Side-chain replacements in a minibinder against an Actinomycetes cupin domain-containing protein

A loop methionine flanked by two prolines was the most distinctive residue of this site on the target, a cupin domain-containing protein from Actinomycetes. All structures were computed, and every statement about binding was a prediction drawn from a modelled interface, not a measurement.

Target sequence: MHVADIVASPRRRAPMPGGPTAAVLTTAETSEQVAVVHVELSAGAVMPEHDHGASQIVLIPVAGSVELRHDGRVRTLTAGAAAAHIAVGERVGLANPGEEPASLVVVASPPAFARRLESWPPAGTD

Starting binder, 83 residues: QTVYERQAKQADEEFSGPQARFYKLFLAEAHGVKKLTAEDKADMKRLYPTVKKAFDAMFGEGSFDNLLEIFREEIRRLRAAAQ

The predicted pose of the binder on its target:
């Protein structure tokens, strides 16, 4: 069993202005099947459409709402109301067009996508 | 206060070197805060390959250009709504 503290976990920022931040909560060292990541999107944060390598992704909003963007279409995911599954090879983007912070739990299976986040620059350590 | 001021501050605080400079010029032009001079445009052209390479290495080939278009699109919407 492994329990991770979101606040205590190292956090990294996607390399775009006001980019989403991510804290990798579990890695392949914990499970070869899944990794868990906490993602925060400040007001106005945008992430372009991208793939997740060999991983499928589950998105579970836990505070606020986010826009899931795919091929010109927009779906709103609200905490307590929706979750999304992203298949291997599907390219999606995320946005928080609102005025309040949003956050989500992301599960990657297999864990390989979480390792890509390790290349993101550190967030908020200074 | 303005969306431009927030984004410019984020670019300046979150990046250094060529990334910071590229994003600040890009945002200033996109928001209409500055009409880029010939020197500014030359700087952006020179900086673009470095910033794109670093970004695409993390998100896949072509992802940087998609990001820039997303920013342009959102900023155009904001400017249209402000009229």
């Amino acid at each position: 069993m492994h329990v991770a503290d979101i606040v205590a976990s190292p956090r990294r920022r996607a390399p775009m202005p006001g980019g989403p931040t991510a804290a990798v909560l579990t890695t392949a060292e914990t499970s070869e099947q899944v990794a868990v990541v906490h993602v925060e999107l400040s007001a106005g944060a945008v992430m372009p459409e991208h793939d997740h390598g060999a991983s499928q992704i589950v998105l579970i909003p836990v505070a606020g709402s986010v826009e899931l963007r795919h091929d010109g279409r927009v779906r709103t995911l609200t905490a307590g109301a929706a979750a999304a599954h992203i298949a291997v090879g599907e390219r999606v983007g995320l946005a928080n067009p609102g005025e309040e912070p949003a956050s989500l739990v992301v599960v990657a299976s297999p864990p390989a996508f979480a390792r890509r986040l390790e290349s993101w620059p550190p967030a908020g350590t200074d | 206060q303005t969306v431009y001021e927030r984004q410019a501050k984020q670019a300046d605080e979150e990046f250094s070197g060529p990334q910071a400079r590229f994003y600040k010029l890009f945002l200033a032009e996109a928001h209409g805060v500055k009409k880029l001079t010939a020197e500014d445009k030359a700087d952006m052209k020179r900086l673009y390959p470095t910033v794109k390479k670093a970004f695409d290495a993390m998100f896949g080939e072509g992802s940087f250009d998609n990001l820039l278009e997303i920013f342009r699109e959102e900023i155009r919407r904001l400017r249209a709504a402000a009229q």

Each mutant was made from, and compared with, the best design so far, termed the reference. All replacements were in the binder.

1. F71G removed an aromatic side chain from helix 4 of the starting design, which had no reliable placement on the target. The mutant scored below the start and was dropped. It could not be placed reliably either, so contacts offered no explanation, although glycine may have destabilized the helix.

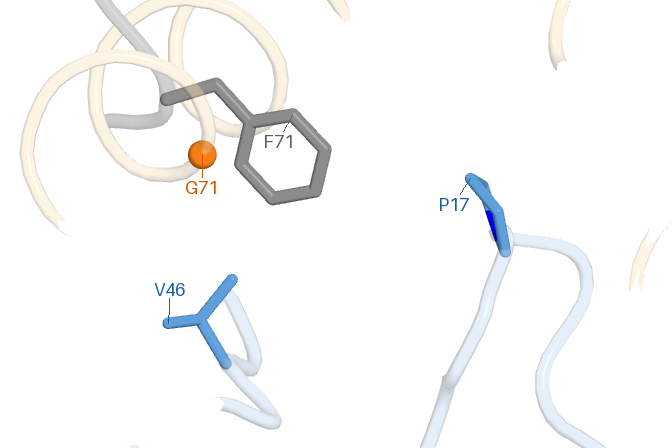
F71G with target P17 and V46, showing the old side chain in gray, the new in orange and target residues in blue. Dashes in these pictures mark polar contacts in a single prediction; a bond that most other predictions lack is treated as absent in the text.

2. L67Y and F71M changed two helix 4 residues whose contacts were uncertain. Predicted affinity rose, and this mutant became the reference. In the now well-defined complex, Y67 lay against target M16 and P48, while M71 found no consistent partner. The ring plausibly suited that nonpolar surface, but the effects of the two replacements were not separated.

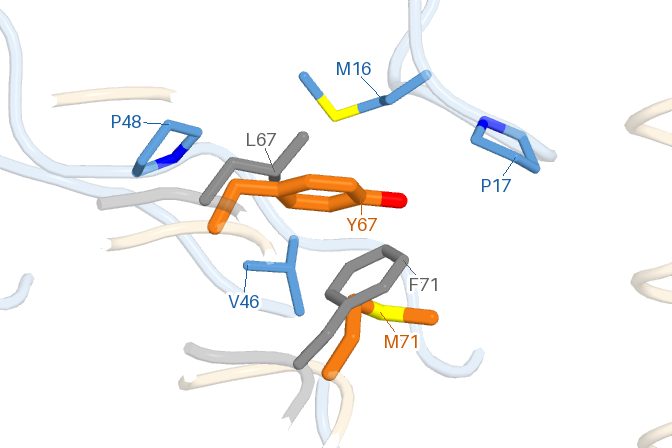
L67Y and F71M with target M16, P17, V46 and P48.

3. Y23F deleted the hydroxyl of a helix 2 tyrosine that hydrogen-bonded to the backbone of target P15 and rested on P17. The mutant underperformed in silico and was set aside. F23 still met target P17, which pointed to the missing hydrogen bond as the likely cost.

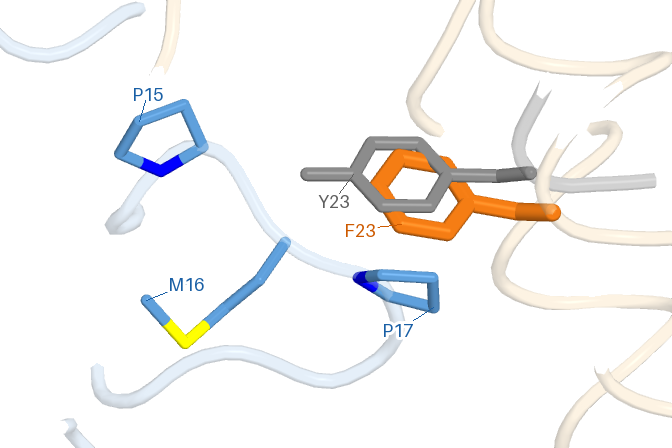
Y23F with target P15, M16 and P17.

4. Q10Y altered a helix 1 residue touching target P17 and G18, and Y67I replaced the ring lying on target M16 and P48. Predicted affinity fell sharply, and neither was kept. The binder could no longer be positioned with confidence. Loss of the Y67 ring was a plausible cause, though added bulk at position 10 could also have contributed.

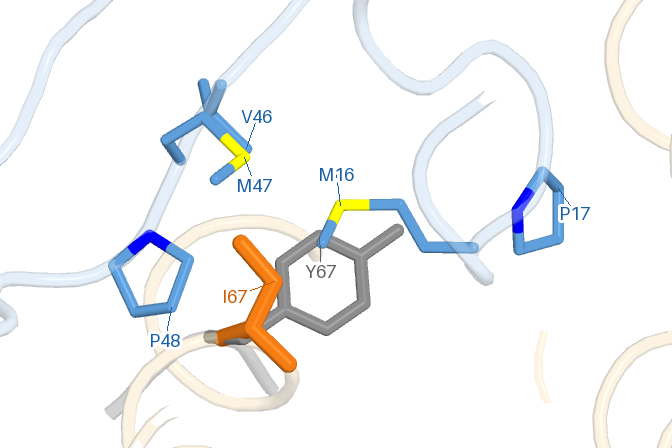
Y67I with target M16, P17, V46, M47 and P48.

5. E14L replaced a helix 1 glutamate that lay against target R13, formed a salt bridge with it and hydrogen-bonded to the backbone of G18. The mutant scored far above the reference and succeeded it. L14 nestled among target R13, P15, M16 and P121. Binder Q10 shifted its packing to target R13 and took over the bond to G18, which binder Q7 now also touched, while binder F59 left target W120. Covering this largely nonpolar patch was apparently worth more than the salt bridge.

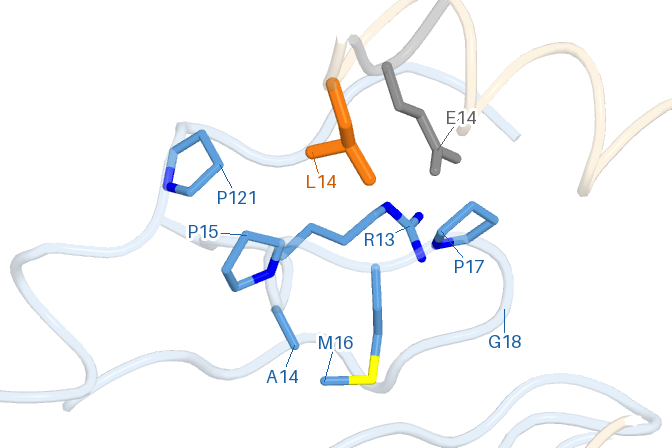
E14L with target R13 through G18 and P121.

6. Q1A shortened the binder's N-terminal residue, which had no lasting contact with the target. Predicted affinity was essentially unchanged, and the reference stood. Alanine likewise stayed out of the interface.

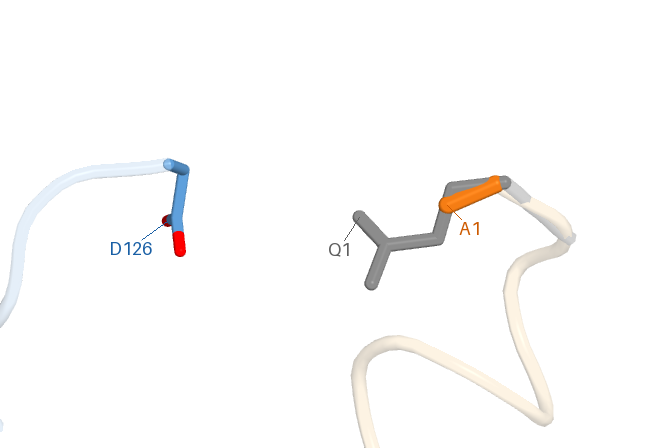
Q1A with target D126.

7. M71K put a charge in helix 4, where methionine by now touched target V46. The replacement was predicted to be damaging and was not retained. K71 kept that contact and added a hydrogen bond to the backbone of target G44. In this reference, the bond may not have repaid the cost of partly withdrawing a charge from water.

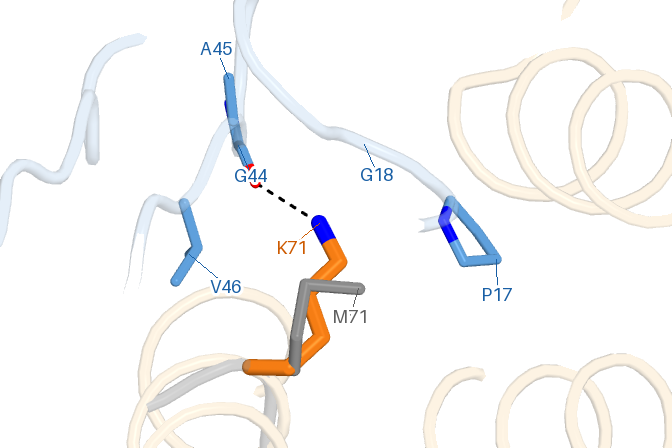
M71K with target P17, G18, G44, A45 and V46.

8. R6M removed a helix 1 arginine that hydrogen-bonded to the backbone of target A43. The mutant scored level with the reference, which was kept. M6 leaned on target S42 and D126, perhaps trading one modest peripheral interaction for another.

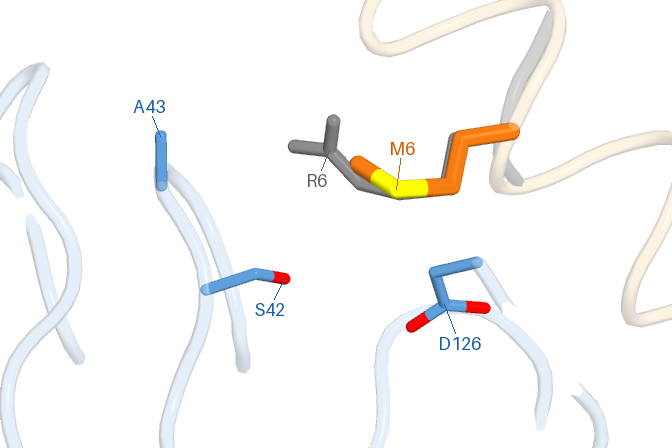
R6M with target S42, A43 and D126.

9. L14Y enlarged the residue seated among target R13, P15, M16 and P121, while N66E changed a helix 4 asparagine that touched target P48 and E49 and bonded to the E49 backbone. The pair greatly underperformed in silico and was discarded. Y14 reached target P17 but lost P15 and P121. E66 preserved the earlier contacts, yet brought a negative charge close to target E49. Poor fit of the ring, repulsion or both could have been responsible.

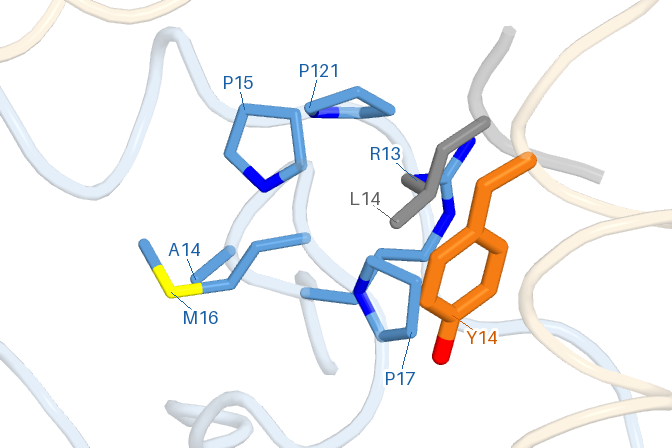
L14Y with target R13 through P17 and P121.

10. A81T replaced an alanine near the end of helix 4 that only grazed target E99. It was predicted to be tolerated but was not adopted. Threonine made equally slight contact, suggesting that this position contributed little.

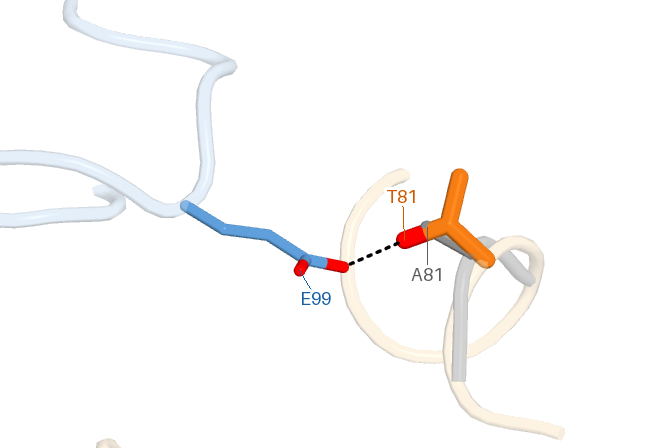
A81T with target E99.

11. L14A cut back the leucine that contacted target R13, P15, M16 and P121. Predicted affinity fell steeply, so leucine stayed. The alanine reached only target M16, the binder shifted, and its Q10 lost the hydrogen bond to target G18. A methyl group was probably too small to fill the patch, implying that leucine had done more than remove a charge.

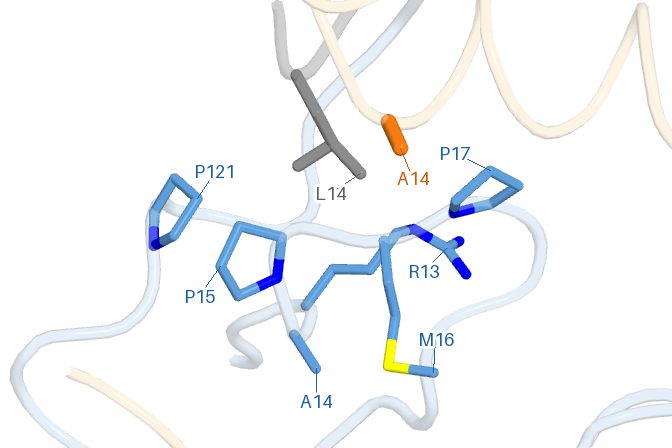
L14A with target R13 through P17 and P121.

12. R77K exchanged a helix 4 arginine that formed a salt bridge with target E67, touched P97 and lay near the like-charged R69. The mutant scored about the same, and arginine was retained. K77 gave up the proline contact but kept both charged neighbours, so either basic side chain seemed adequate.

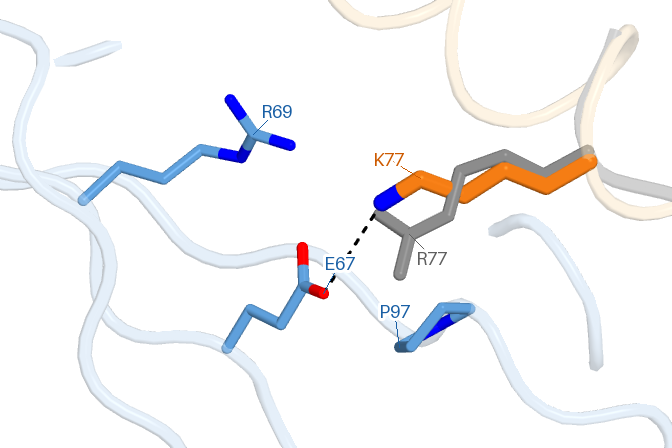
R77K with target E67, R69 and P97.

13. E74V replaced a helix 4 glutamate that lay across target V46, A95 and P97, paired with R69 and sat close to the acidic E67. The mutant outperformed the reference in silico and took its place. V74 contacted target G44, V46 and P97. Binder V3 and L78 gained contacts with target A43 and P97, respectively, and binder Q7 bonded to the backbone of target G44. A compact nonpolar residue probably allowed closer seating and relieved repulsion, outweighing the lost salt bridge.

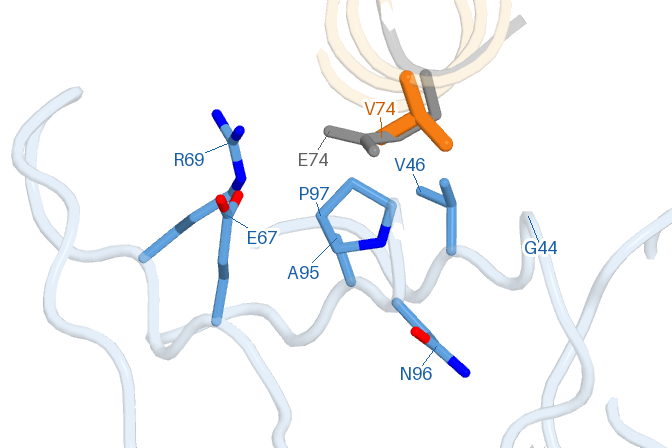
E74V with target G44, V46, E67, R69, A95 and P97.

14. A11V enlarged a helix 1 residue on target P17, and I70A trimmed a helix 4 residue on target V46 and R69. Together they left predicted affinity about where it was, and neither was carried forward. V11 still met target P17, whereas A70 held only target V46. Both may have been harmless, or their effects may have cancelled.

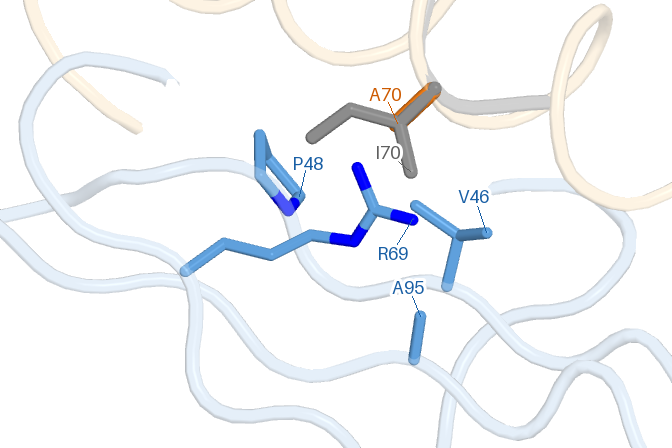
I70A with target V46, P48, R69 and A95.

15. K9I replaced a helix 1 lysine that lacked a stable target partner. The mutant scored on a par with the reference and was not kept. I9 touched target T125, and binder Q10 and E13 bonded to that residue's backbone, while binder R6 lost its bond to target A43. Contacts with the target's C-terminal tail, which may be mobile, seemed to bring no net benefit.

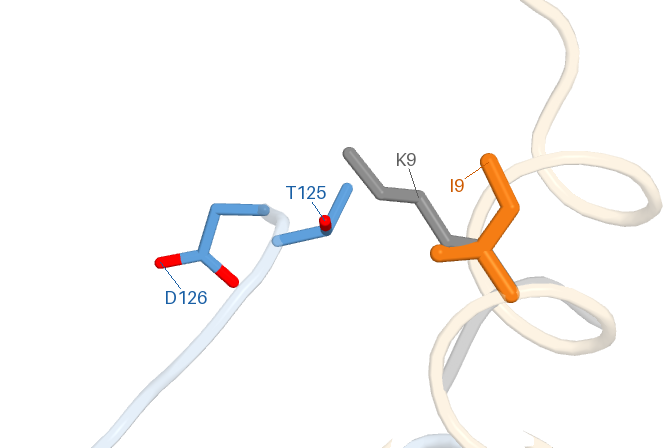
K9I with target T125 and D126.

16. F55N substituted a small polar residue for a helix 3 ring resting on target M16 and P48. The replacement was predicted to be tolerated, and the reference remained. N55 merely brushed target M16, but binder S63 and Y67 picked up target P48 and V46, respectively, which may have compensated.

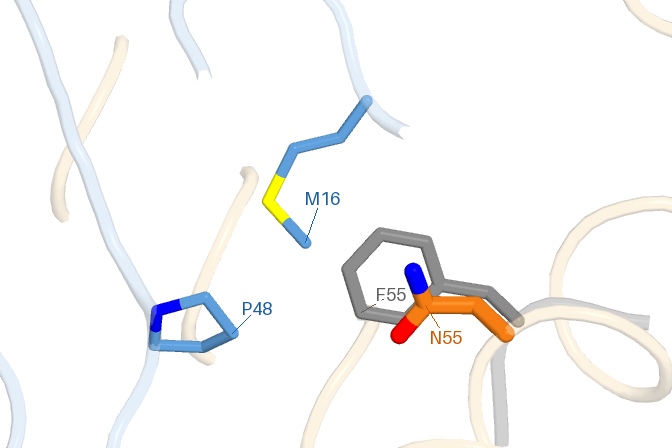
F55N with target M16 and P48.

17. M71K again replaced the methionine touching target V46, this time in the reference carrying V74. Predicted affinity held steady, and methionine was kept. K71 contacted target V46 and bonded to the backbones of both P17 and G44. The additional backbone partner may have offset the cost of sheltering the charge, unlike in mutant 7.

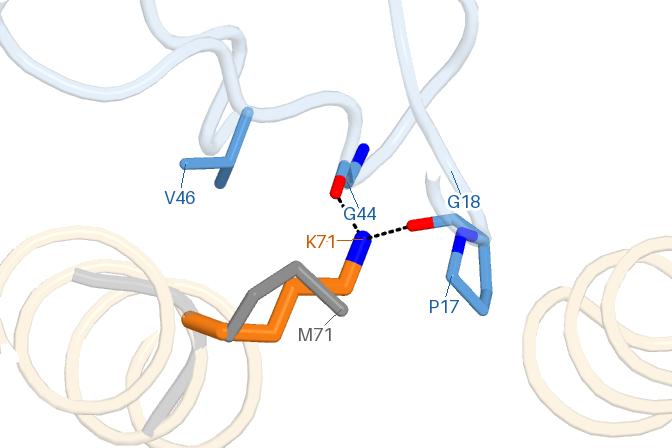
M71K with target P17, G18, G44 and V46.

The best design overall was mutant 13, which carried E14L, L67Y, F71M and E74V. It scored far above the start, and its interface was modelled with confidence.

Final binder: QTVYERQAKQADELFSGPQARFYKLFLAEAHGVKKLTAEDKADMKRLYPTVKKAFDAMFGEGSFDNYLEIMREVIRRLRAAAQ

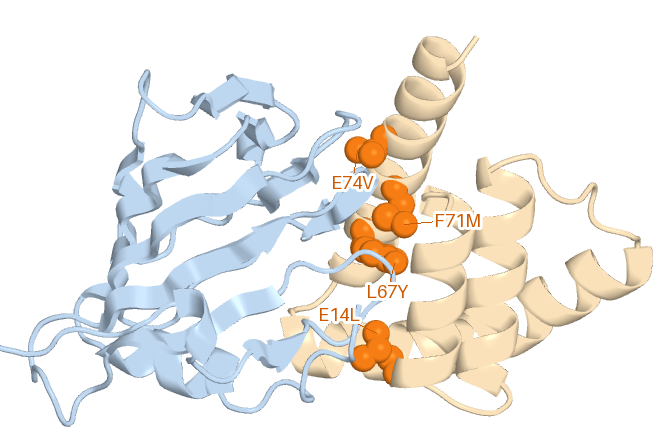
The final complex, with the target in pale blue, the binder in pale orange and side chains differing from the start as orange spheres.

The predictions favored a binder that covered the target's P15–M16–P17 loop and the surface around V46 with well-fitted, mostly nonpolar side chains. The clearest preferences were for leucine at binder position 14, against target P15, M16 and P121, and valine at 74, against target G44, V46 and P97. Tyrosine at 67, spanning target M16 and P48, was supported only by paired replacements. Tyrosine was also preferred to phenylalanine at 23, although its hydrogen bond was absent from the final model. Around this core, binder Q7, Q10 and N66 bonded to the target backbone, and either arginine or lysine at 77 paired with target E67.

The predictions disfavored glutamate at binder positions 14 and 74 despite its salt bridges, alanine at 14, and tyrosine at 14 combined with an acid at 66. At 71, lysine at best matched methionine, and glycine was disfavored on less certain evidence. The replacements tried at 1, 6, 9, 55 and 81, and jointly at 11 and 70, made little predicted difference.